# Antibody Fv variants against a bacterial DUF4258 domain-containing protein

Target, the DUF4258 domain-containing protein: MKKEFGLHWIKNKILTKEYECSSHAEEERESEKITLDDIEQSIINGEILEHYPDDQRGECCLLLGYNKEGYPTHIVCGRTISDKLRIITVYIPSLPKWLDEKTRRR

Starting Fv (heavy chain H: and light chain L:, each numbered sequentially): VH: EVQLVESGGGLVQPGGSLRLSCAASGFTFNHLDMNWVRQAPGKGLEWVSWIDAFPGSTYYADSVKGRFTISRDNAKNSLSLQMNSLRDEDTAVYYCARDRPSYRGYPMDVWGQGTTVTVSS VL: DIQMTQSPSSVSASVGDRVTITCRASQGISKYLAWYQQKPGKAPKFLIYAASSLHSGVPSRFSGSGSGTDFTLTISSLQPEDFATYYCLQNGATPLTFGGGTKVEIK

Backbone model:
Amino acid sequence: MKKEFGLHWIKNKILTKEYECSSHAEEERESEKITLDDIEQSIINGEILEHYPDDQRGECCLLLGYNKEGYPTHIVCGRTISDKLRIITVYIPSLPKWLDEKTRRR
Amino acid sequence: EVQLVESGGGLVQPGGSLRLSCAASGFTFNHLDMNWVRQAPGKGLEWVSWIDAFPGSTYYADSVKGRFTISRDNAKNSLSLQMNSLRDEDTAVYYCARDRPSYRGYPMDVWGQGTTVTVSS
Amino acid sequence: DIQMTQSPSSVSASVGDRVTITCRASQGISKYLAWYQQKPGKAPKFLIYAASSLHSGVPSRFSGSGSGTDFTLTISSLQPEDFATYYCLQNGATPLTFGGGTKVEIK
């Protein structure tokens, strides 16, 4: 049986290397020089900020984590058909859309 | 090549409605935030609305709030602006523009060519 | 809302002149300030982000400076293709707001 989509499952998939990046996430991280290790560290120490259980693109969530330098990173994560973690997009939260790393402007 | 193409402009009477569309190609549309910006004849630029890629929250300038509705269809790579209760001051060229969430965080790097809306009695 | 006051509203200049355009924000916006160029009948073209960083492909004669409330766009040696209207945009708060524009025209 597949385990419930959540932070425990997400961190486990990172630890077991059972994840893949979307082509968009690969482009974003390479252009911003974000390594796979940065993404892994951010997820391992991360927390879920928002959950999108009914998203048209499939169930996904927004994680907040911090890289080795302590910079906040937002990661949108989902689940693949083969039960792997999917890294959908990666970015650094900033104004005007984020007041701080946890607070979306309403 | 990254492209945005607006359509749906035209002539409409005050109080009328129009729906604008913006077709996107050359990038992953459903991962990027989108905007509408307008420019009245002989006037400057005015931001109208934006819609997030995740979760899809919408934001509006006070001048259009309650009358305009921004929406997106990620399956069709399409952005829309439903404009109701149109007024003379809504006459403008309407541009769609993409944002890119990134470390740099800058807005609206790619714009369409615009579509013209004329509200006249 | 943050008001952006752009000056001058127009400037007449010759090819080779140094042109300076200013934007003032009604409250502090750190470096969340962009500049756009617009020619008649065309969409705005992105020039500068974060007050001073040039967008890819923008000629080095364009430079931006400022922080907080006072910002400047400088064209060090005006070229024929630079006759246009220039707008600043603040992206530090919602709603996003543009300056009123500065028309750079041939003398």

All structures and effects on binding described here were inferred by computation, and none was observed in an experiment.

## 1. H:Phe54 and H:Arg104

The first candidate, with glutamine in place of H:Phe54 and asparagine in place of H:Arg104, was expected to reduce affinity sharply. In the starting design, the phenylalanine sat among the target's Tyr52, Arg57, Cys60, Val76 and Ile88, and its backbone hydrogen-bonded to the target's Arg104. H:Arg104 had no stable partner. The candidate could not be placed reliably on the target. Losing the ring was the likelier cause, although the two mutations were not separated.

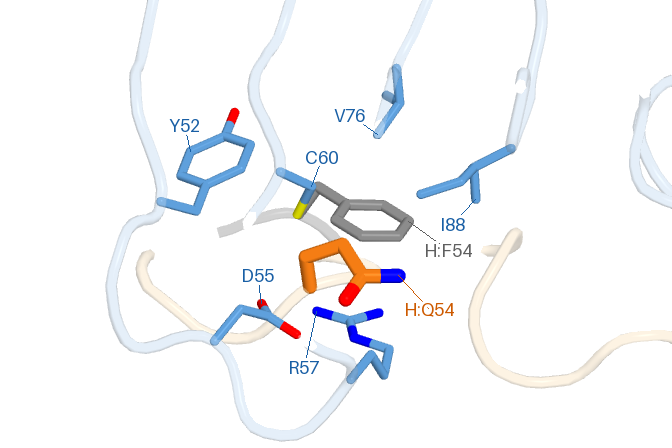
Glutamine (orange) in place of H:Phe54 (gray), overlaid on the earlier pose, with target residues including Tyr52, Val76 and Ile88 in blue. Dashes in these pictures mark polar contacts in a single prediction; the discussion ignores those that don't recur across predictions.

## 2. H:Arg100

Tyrosine in place of H:Arg100, in CDR-H3, was expected to reduce affinity. The arginine had formed a salt bridge with Glu32 on a target helix, which a neutral ring could not reproduce. That loss may explain the result, but no dependable binding geometry emerged for the candidate. The starting design remained the current lead.

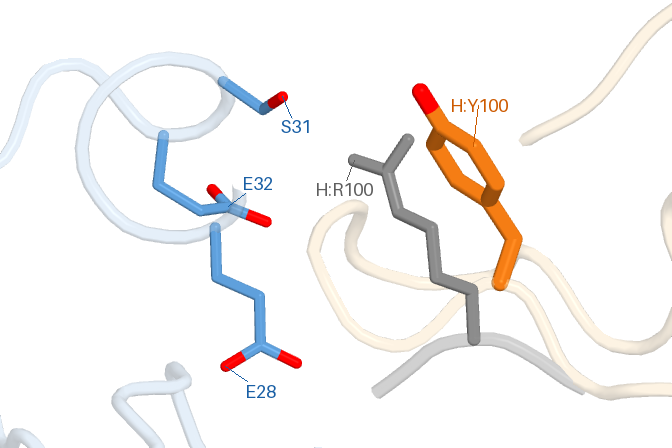
Tyrosine in place of H:Arg100, with target Glu28, Ser31 and Glu32.

## 3. H:Tyr103

With histidine in place of H:Tyr103, predicted affinity stayed about the same, and the mutation was not kept. The CDR-H3 tyrosine had rested against target Glu32 and Ile92, whereas the smaller histidine only grazed them and Ser94. Elsewhere, L:Leu96 gained contact with target Pro96. Either the tyrosine contributed little or the new contact offset its loss.

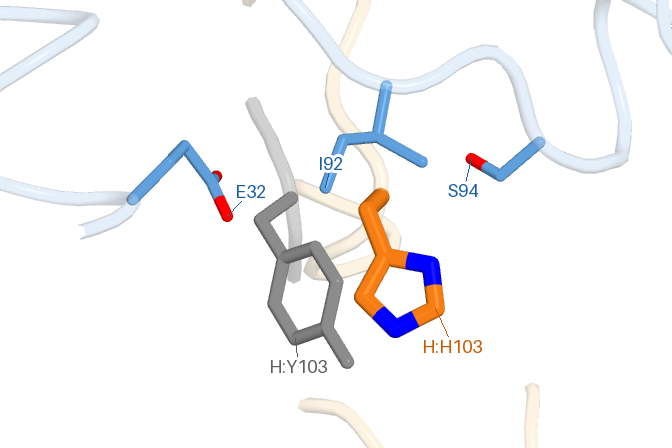
Histidine in place of H:Tyr103, with target Glu32, Ile92 and Ser94.

## 4. H:His31

Tyrosine in place of H:His31, in CDR-H1, was expected to enhance affinity, and this candidate became the current lead. Both side chains lay against target His24 and Ile88, so no new partner accounted for the gain. The larger ring may have covered the same patch more fully.

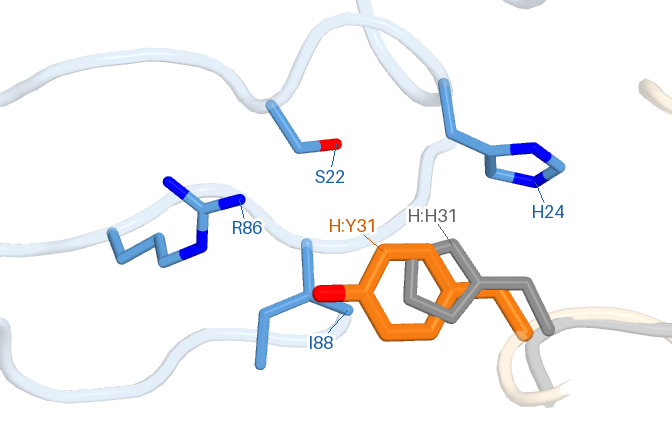
Tyrosine in place of H:His31, with target Ser22, His24, Arg86 and Ile88.

## 5. H:Pro55

This candidate carried phenylalanine in place of H:Pro55 and was expected to reduce affinity. The CDR-H2 proline had leaned on target Tyr52, while the phenylalanine met target Arg104 instead. The backbone hydrogen bond from H:Phe54 to that arginine disappeared, as did one between H:Ser102 and target Ile92. Proline's rigidity may have helped hold its neighbor in position, and it was retained.

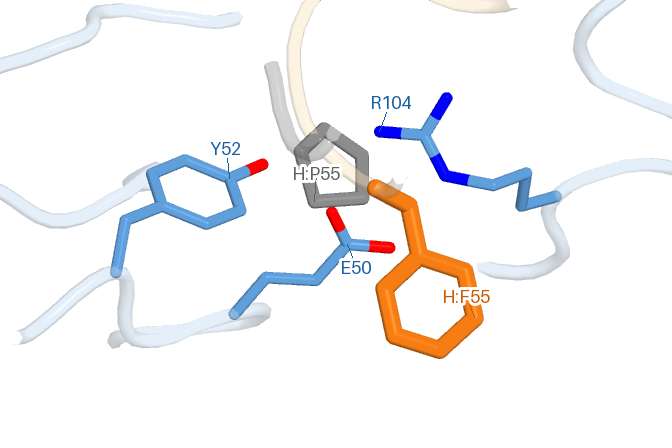
Phenylalanine in place of H:Pro55, with target Glu50, Tyr52 and Arg104.

## 6. H:Phe54

Putting isoleucine in place of H:Phe54 was expected to reduce affinity, so the current lead stood. Isoleucine still reached target Tyr52, Arg57 and Val76, but lost Cys60, Ile88 and the backbone bond to Arg104. CDR-H3 also gave up contacts with target Ser31 and Ile92. New contacts, H:Tyr31 with target Arg57 and a salt bridge from H:Arg104 to target Glu32, apparently did not compensate. A hydrophobic side chain seemed insufficient without the ring's size and flat shape.

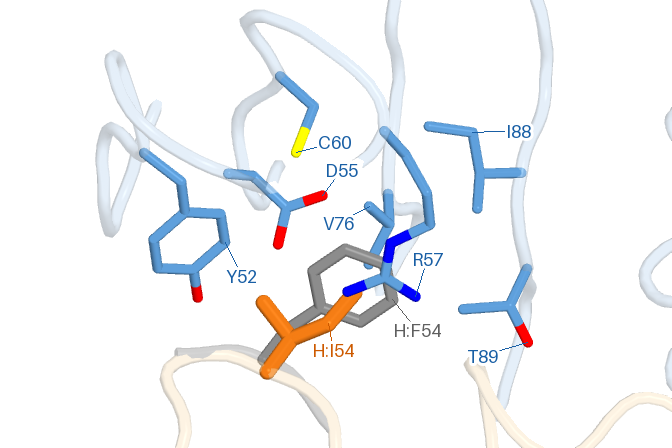
Isoleucine in place of H:Phe54, with target residues including Tyr52, Arg57, Cys60, Val76 and Ile88.

## 7. H:Gly105

Tyrosine in place of H:Gly105 left expected affinity essentially unchanged and was not adopted. The CDR-H3 glycine had skimmed target Leu95, Pro96 and Lys97, and the much larger tyrosine did no more than brush Ser94 and Leu95. Target Lys97 gained contact with H:Asp52 but lost its salt bridge to H:Asp99, and CDR-H3 shed contacts with target Tyr91 and Ile92. The added bulk appeared to rearrange the interface without net benefit.

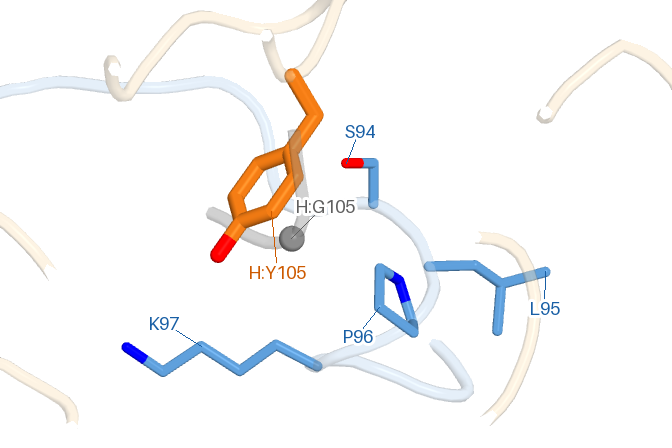
Tyrosine in place of H:Gly105, with the earlier binder overlaid on the new pose beside target Ser94, Leu95, Pro96 and Lys97.

## 8. H:Asp33

Lysine in place of H:Asp33, in CDR-H1, was expected to reduce affinity greatly. The aspartate had made a salt bridge with target Lys97. Reversing its charge would set two positive groups side by side, which probably explained why no convincing complex was modelled. The current lead kept its aspartate.

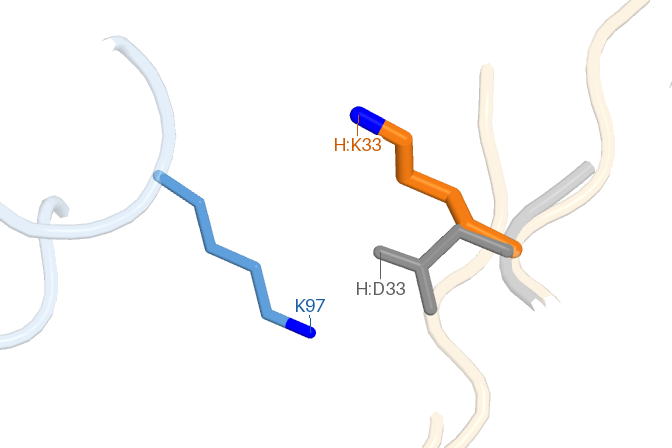
Lysine in place of H:Asp33, with target Lys97.

## 9. L:Gly92

In CDR-L3, tyrosine in place of L:Gly92 was expected to enhance affinity, and it joined H:Tyr31 in the current lead. Glycine had made only glancing contact with target Leu95, Pro96 and Arg105. The tyrosine settled against Leu95, and its backbone hydrogen-bonded to Arg105. Covering this hydrophobic loop residue with a ring plausibly supplied much of the gain.

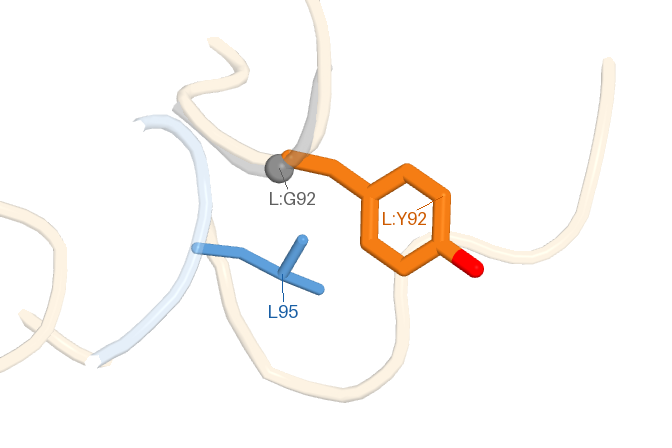
Tyrosine in place of L:Gly92, with target Leu95.

## 10. H:Phe54

For lysine in place of H:Phe54, the expectation was a large reduction in affinity, and the candidate was set aside. The phenylalanine had occupied the largely nonpolar site around target Tyr52, Cys60, Val76 and Ile88, whereas the lysine variant had no reliable placement. Burying a positive charge there, close to target Arg57, was probably costly.

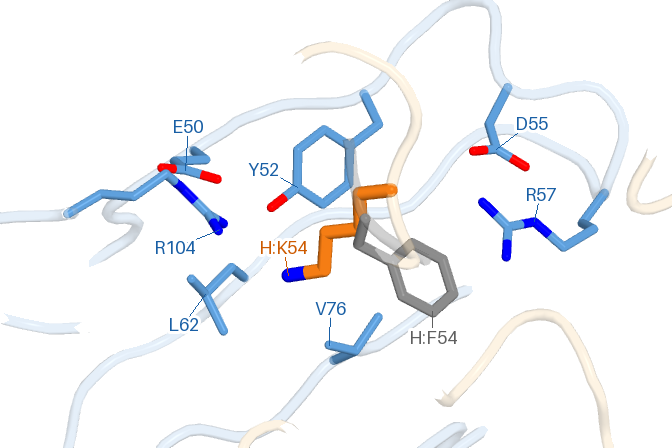
Lysine in place of H:Phe54, overlaid on the earlier pose, with target residues including Tyr52, Arg57, Val76 and Arg104.

## 11. H:Asp33 and H:Phe54

Together, tryptophan in place of H:Asp33 and arginine in place of H:Phe54 were expected to reduce affinity severely, and neither was kept. The pair removed both the acid that bridged to target Lys97 and the ring beside target Tyr52, and the resulting binding mode was uncertain. The loss could not be divided between the mutations, although it agreed with earlier single changes at both positions.

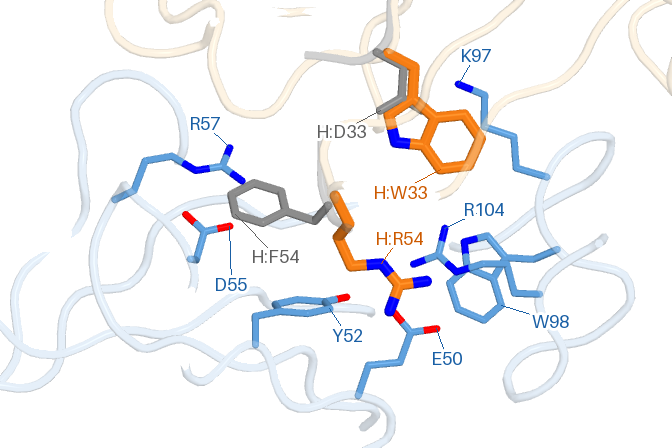
Tryptophan in place of H:Asp33 and arginine in place of H:Phe54, overlaid on the earlier pose, with target residues including Tyr52, Arg57, Lys97 and Trp98.

## 12. H:Asn30 and H:Tyr59

A candidate combining glycine in place of H:Asn30 with tryptophan in place of H:Tyr59 was expected to enhance affinity and became the current lead. In CDR-H1, glycine preserved the backbone hydrogen bond to target Arg57 but gave up the asparagine's packing against it. In CDR-H2, where tyrosine had scarcely reached target Arg106, tryptophan lay against that residue and hydrogen-bonded to its backbone. Target Lys97 also exchanged a salt bridge with H:Asp99 for one with H:Asp52. Neither mutation was tested alone, so the gain belonged to the pair.

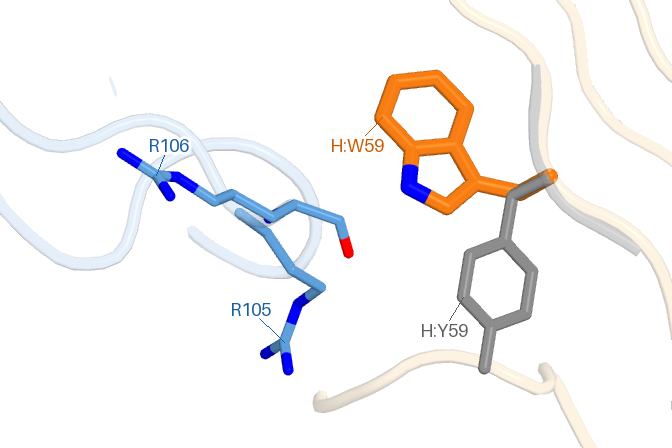
Tryptophan in place of H:Tyr59, with target Arg105 and Arg106.

## 13. H:Ala53

Aspartate in place of H:Ala53, in CDR-H2, was expected to reduce affinity steeply and was dropped. The alanine's backbone hydrogen bond to target Arg57 gave way to a salt bridge with the same residue, and H:Tyr103 gained a backbone bond to target Glu32. However, H:Phe54 lost target Ile88, while H:Pro101 and H:Ser102 lost contacts with target Glu28. Accommodating the larger, charged side chain may have shifted the loops at a cost that the salt bridge could not repay.

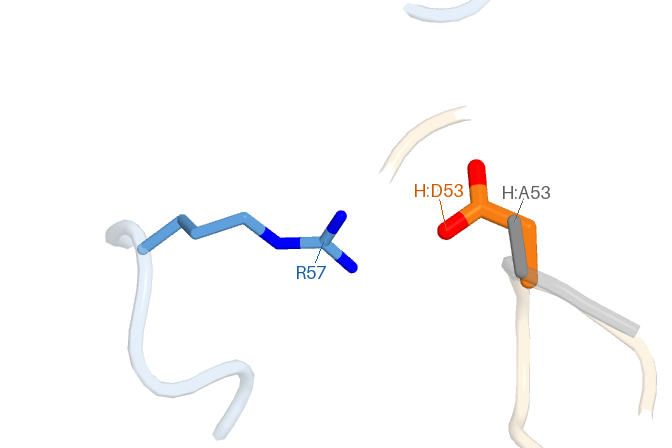
Aspartate in place of H:Ala53, with target Arg57.

## 14. H:Trp59

Lysine in place of H:Trp59 was expected to enhance affinity and was carried into the current lead. Tryptophan had lain against target Arg106 and bonded to its backbone, whereas lysine hydrogen-bonded to the backbones of both Arg105 and Arg106. The gain came despite lost contacts between H:Asp52 and target Lys97, and between L:Thr94 and target Arg105. A flexible amine may have suited these backbone carbonyls, even though they belonged to positively charged residues.

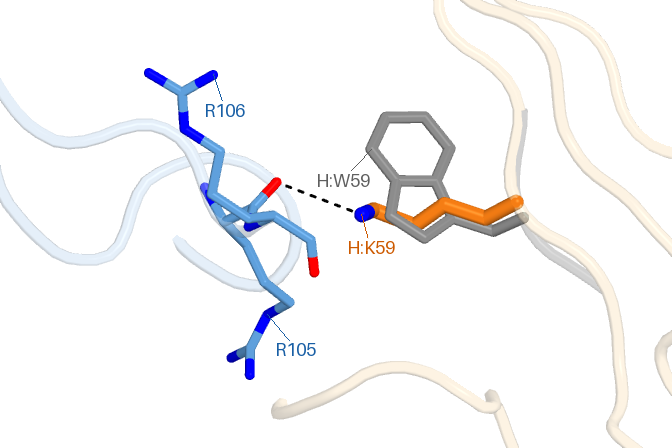
Lysine in place of H:Trp59, with target Arg105 and Arg106.

## 15. H:Leu32 and H:Ser102

Asparagine in place of H:Leu32, paired with lysine in place of H:Ser102, was expected to have little effect on affinity, and the current lead was retained. In CDR-H1, asparagine kept only a trace of the leucine's contact with target His24. In CDR-H3, lysine touched target Ser31 as well as the serine's partner, Glu32. H:Arg100 gained a salt bridge to target Glu28, while H:Pro101 moved from that residue to target Tyr91. The mutations may have offset each other, or each may have mattered little.

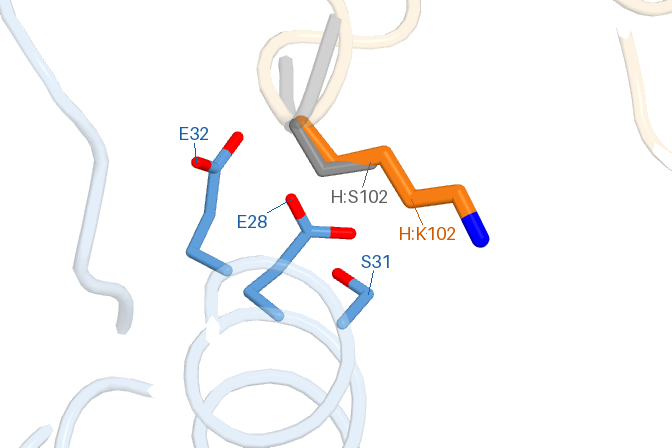
Lysine in place of H:Ser102, with target Glu28, Ser31 and Glu32.

## 16. H:Asp33

With glutamine in place of H:Asp33, a large reduction in affinity was expected, and the mutation was discarded. The salt bridge to target Lys97 became a hydrogen bond. Although H:Asp52 picked up a salt bridge to that lysine, H:Tyr106 lost its bonds to the backbones of target Ile92 and Ser94, along with its packing against Ser94. Taken with the other mutations here, this suggested that the position needed a short, negatively charged side chain.

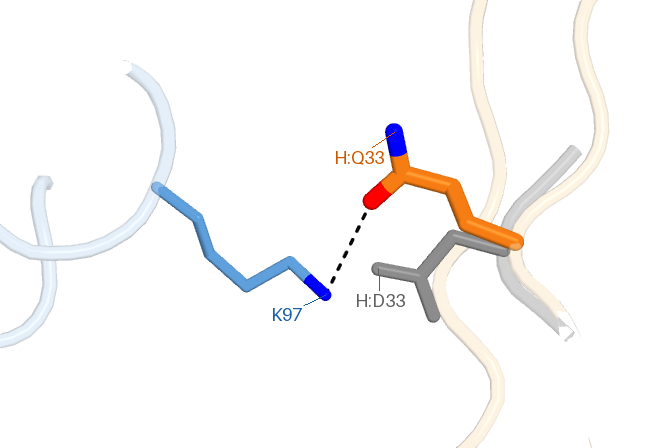
Glutamine in place of H:Asp33, with target Lys97.

## 17. H:Leu32

Arginine in place of H:Leu32 was expected to reduce affinity and was not kept. Both residues lay against target His24, so the local contact did not explain the result. Farther away, H:Asp52 gained a salt bridge to target Lys97, but H:Tyr106 lost contact with target Tyr91 and its bonds to the Ile92 and Ser94 backbones. The long, charged side chain may have disturbed the seating of CDR-H3.

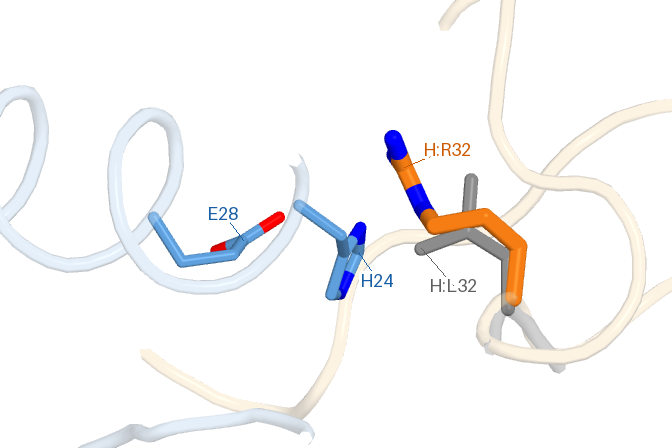
Arginine in place of H:Leu32, with target His24 and Glu28.

## The final design and what the predictions favored

Candidate 14 was the best overall, carrying H:Gly30, H:Tyr31, H:Lys59 and L:Tyr92. Together these mutations were expected to enhance affinity greatly over the starting design, and the interface was modelled with confidence.

Final sequence: VH: EVQLVESGGGLVQPGGSLRLSCAASGFTFGYLDMNWVRQAPGKGLEWVSWIDAFPGSTKYADSVKGRFTISRDNAKNSLSLQMNSLRDEDTAVYYCARDRPSYRGYPMDVWGQGTTVTVSS VL: DIQMTQSPSSVSASVGDRVTITCRASQGISKYLAWYQQKPGKAPKFLIYAASSLHSGVPSRFSGSGSGTDFTLTISSLQPEDFATYYCLQNYATPLTFGGGTKVEIK

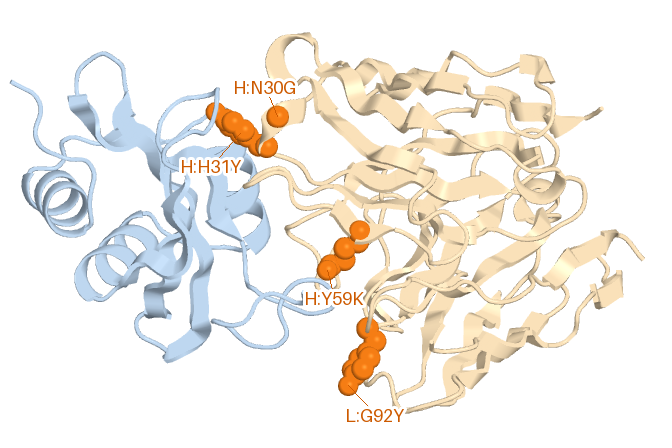
The final complex, with the target in pale blue, the binder in pale orange and the side chains that differ from the start as orange spheres.

Above all, the predictions favored two anchors: the aromatic ring of H:Phe54 among target Tyr52, Arg57, Cys60, Val76 and Ile88, and the short acid of H:Asp33 opposite target Lys97. Around these, they preferred the rings of H:Tyr31 against target His24 and Ile88 and of L:Tyr92 against target Leu95. A flexible hydrogen-bond donor, H:Lys59, suited the backbone of target Arg105 and Arg106.

They also favored keeping small H:Ala53 and rigid H:Pro55 on either side of the aromatic anchor, along with H:Leu32 over arginine. H:Arg100 was preferred to tyrosine, although its salt bridge was not among the final contacts. The changes to avoid were charged or smaller replacements for H:Phe54, loss of the charge on H:Asp33, and new salt bridges that came at the expense of existing packing and backbone hydrogen bonds.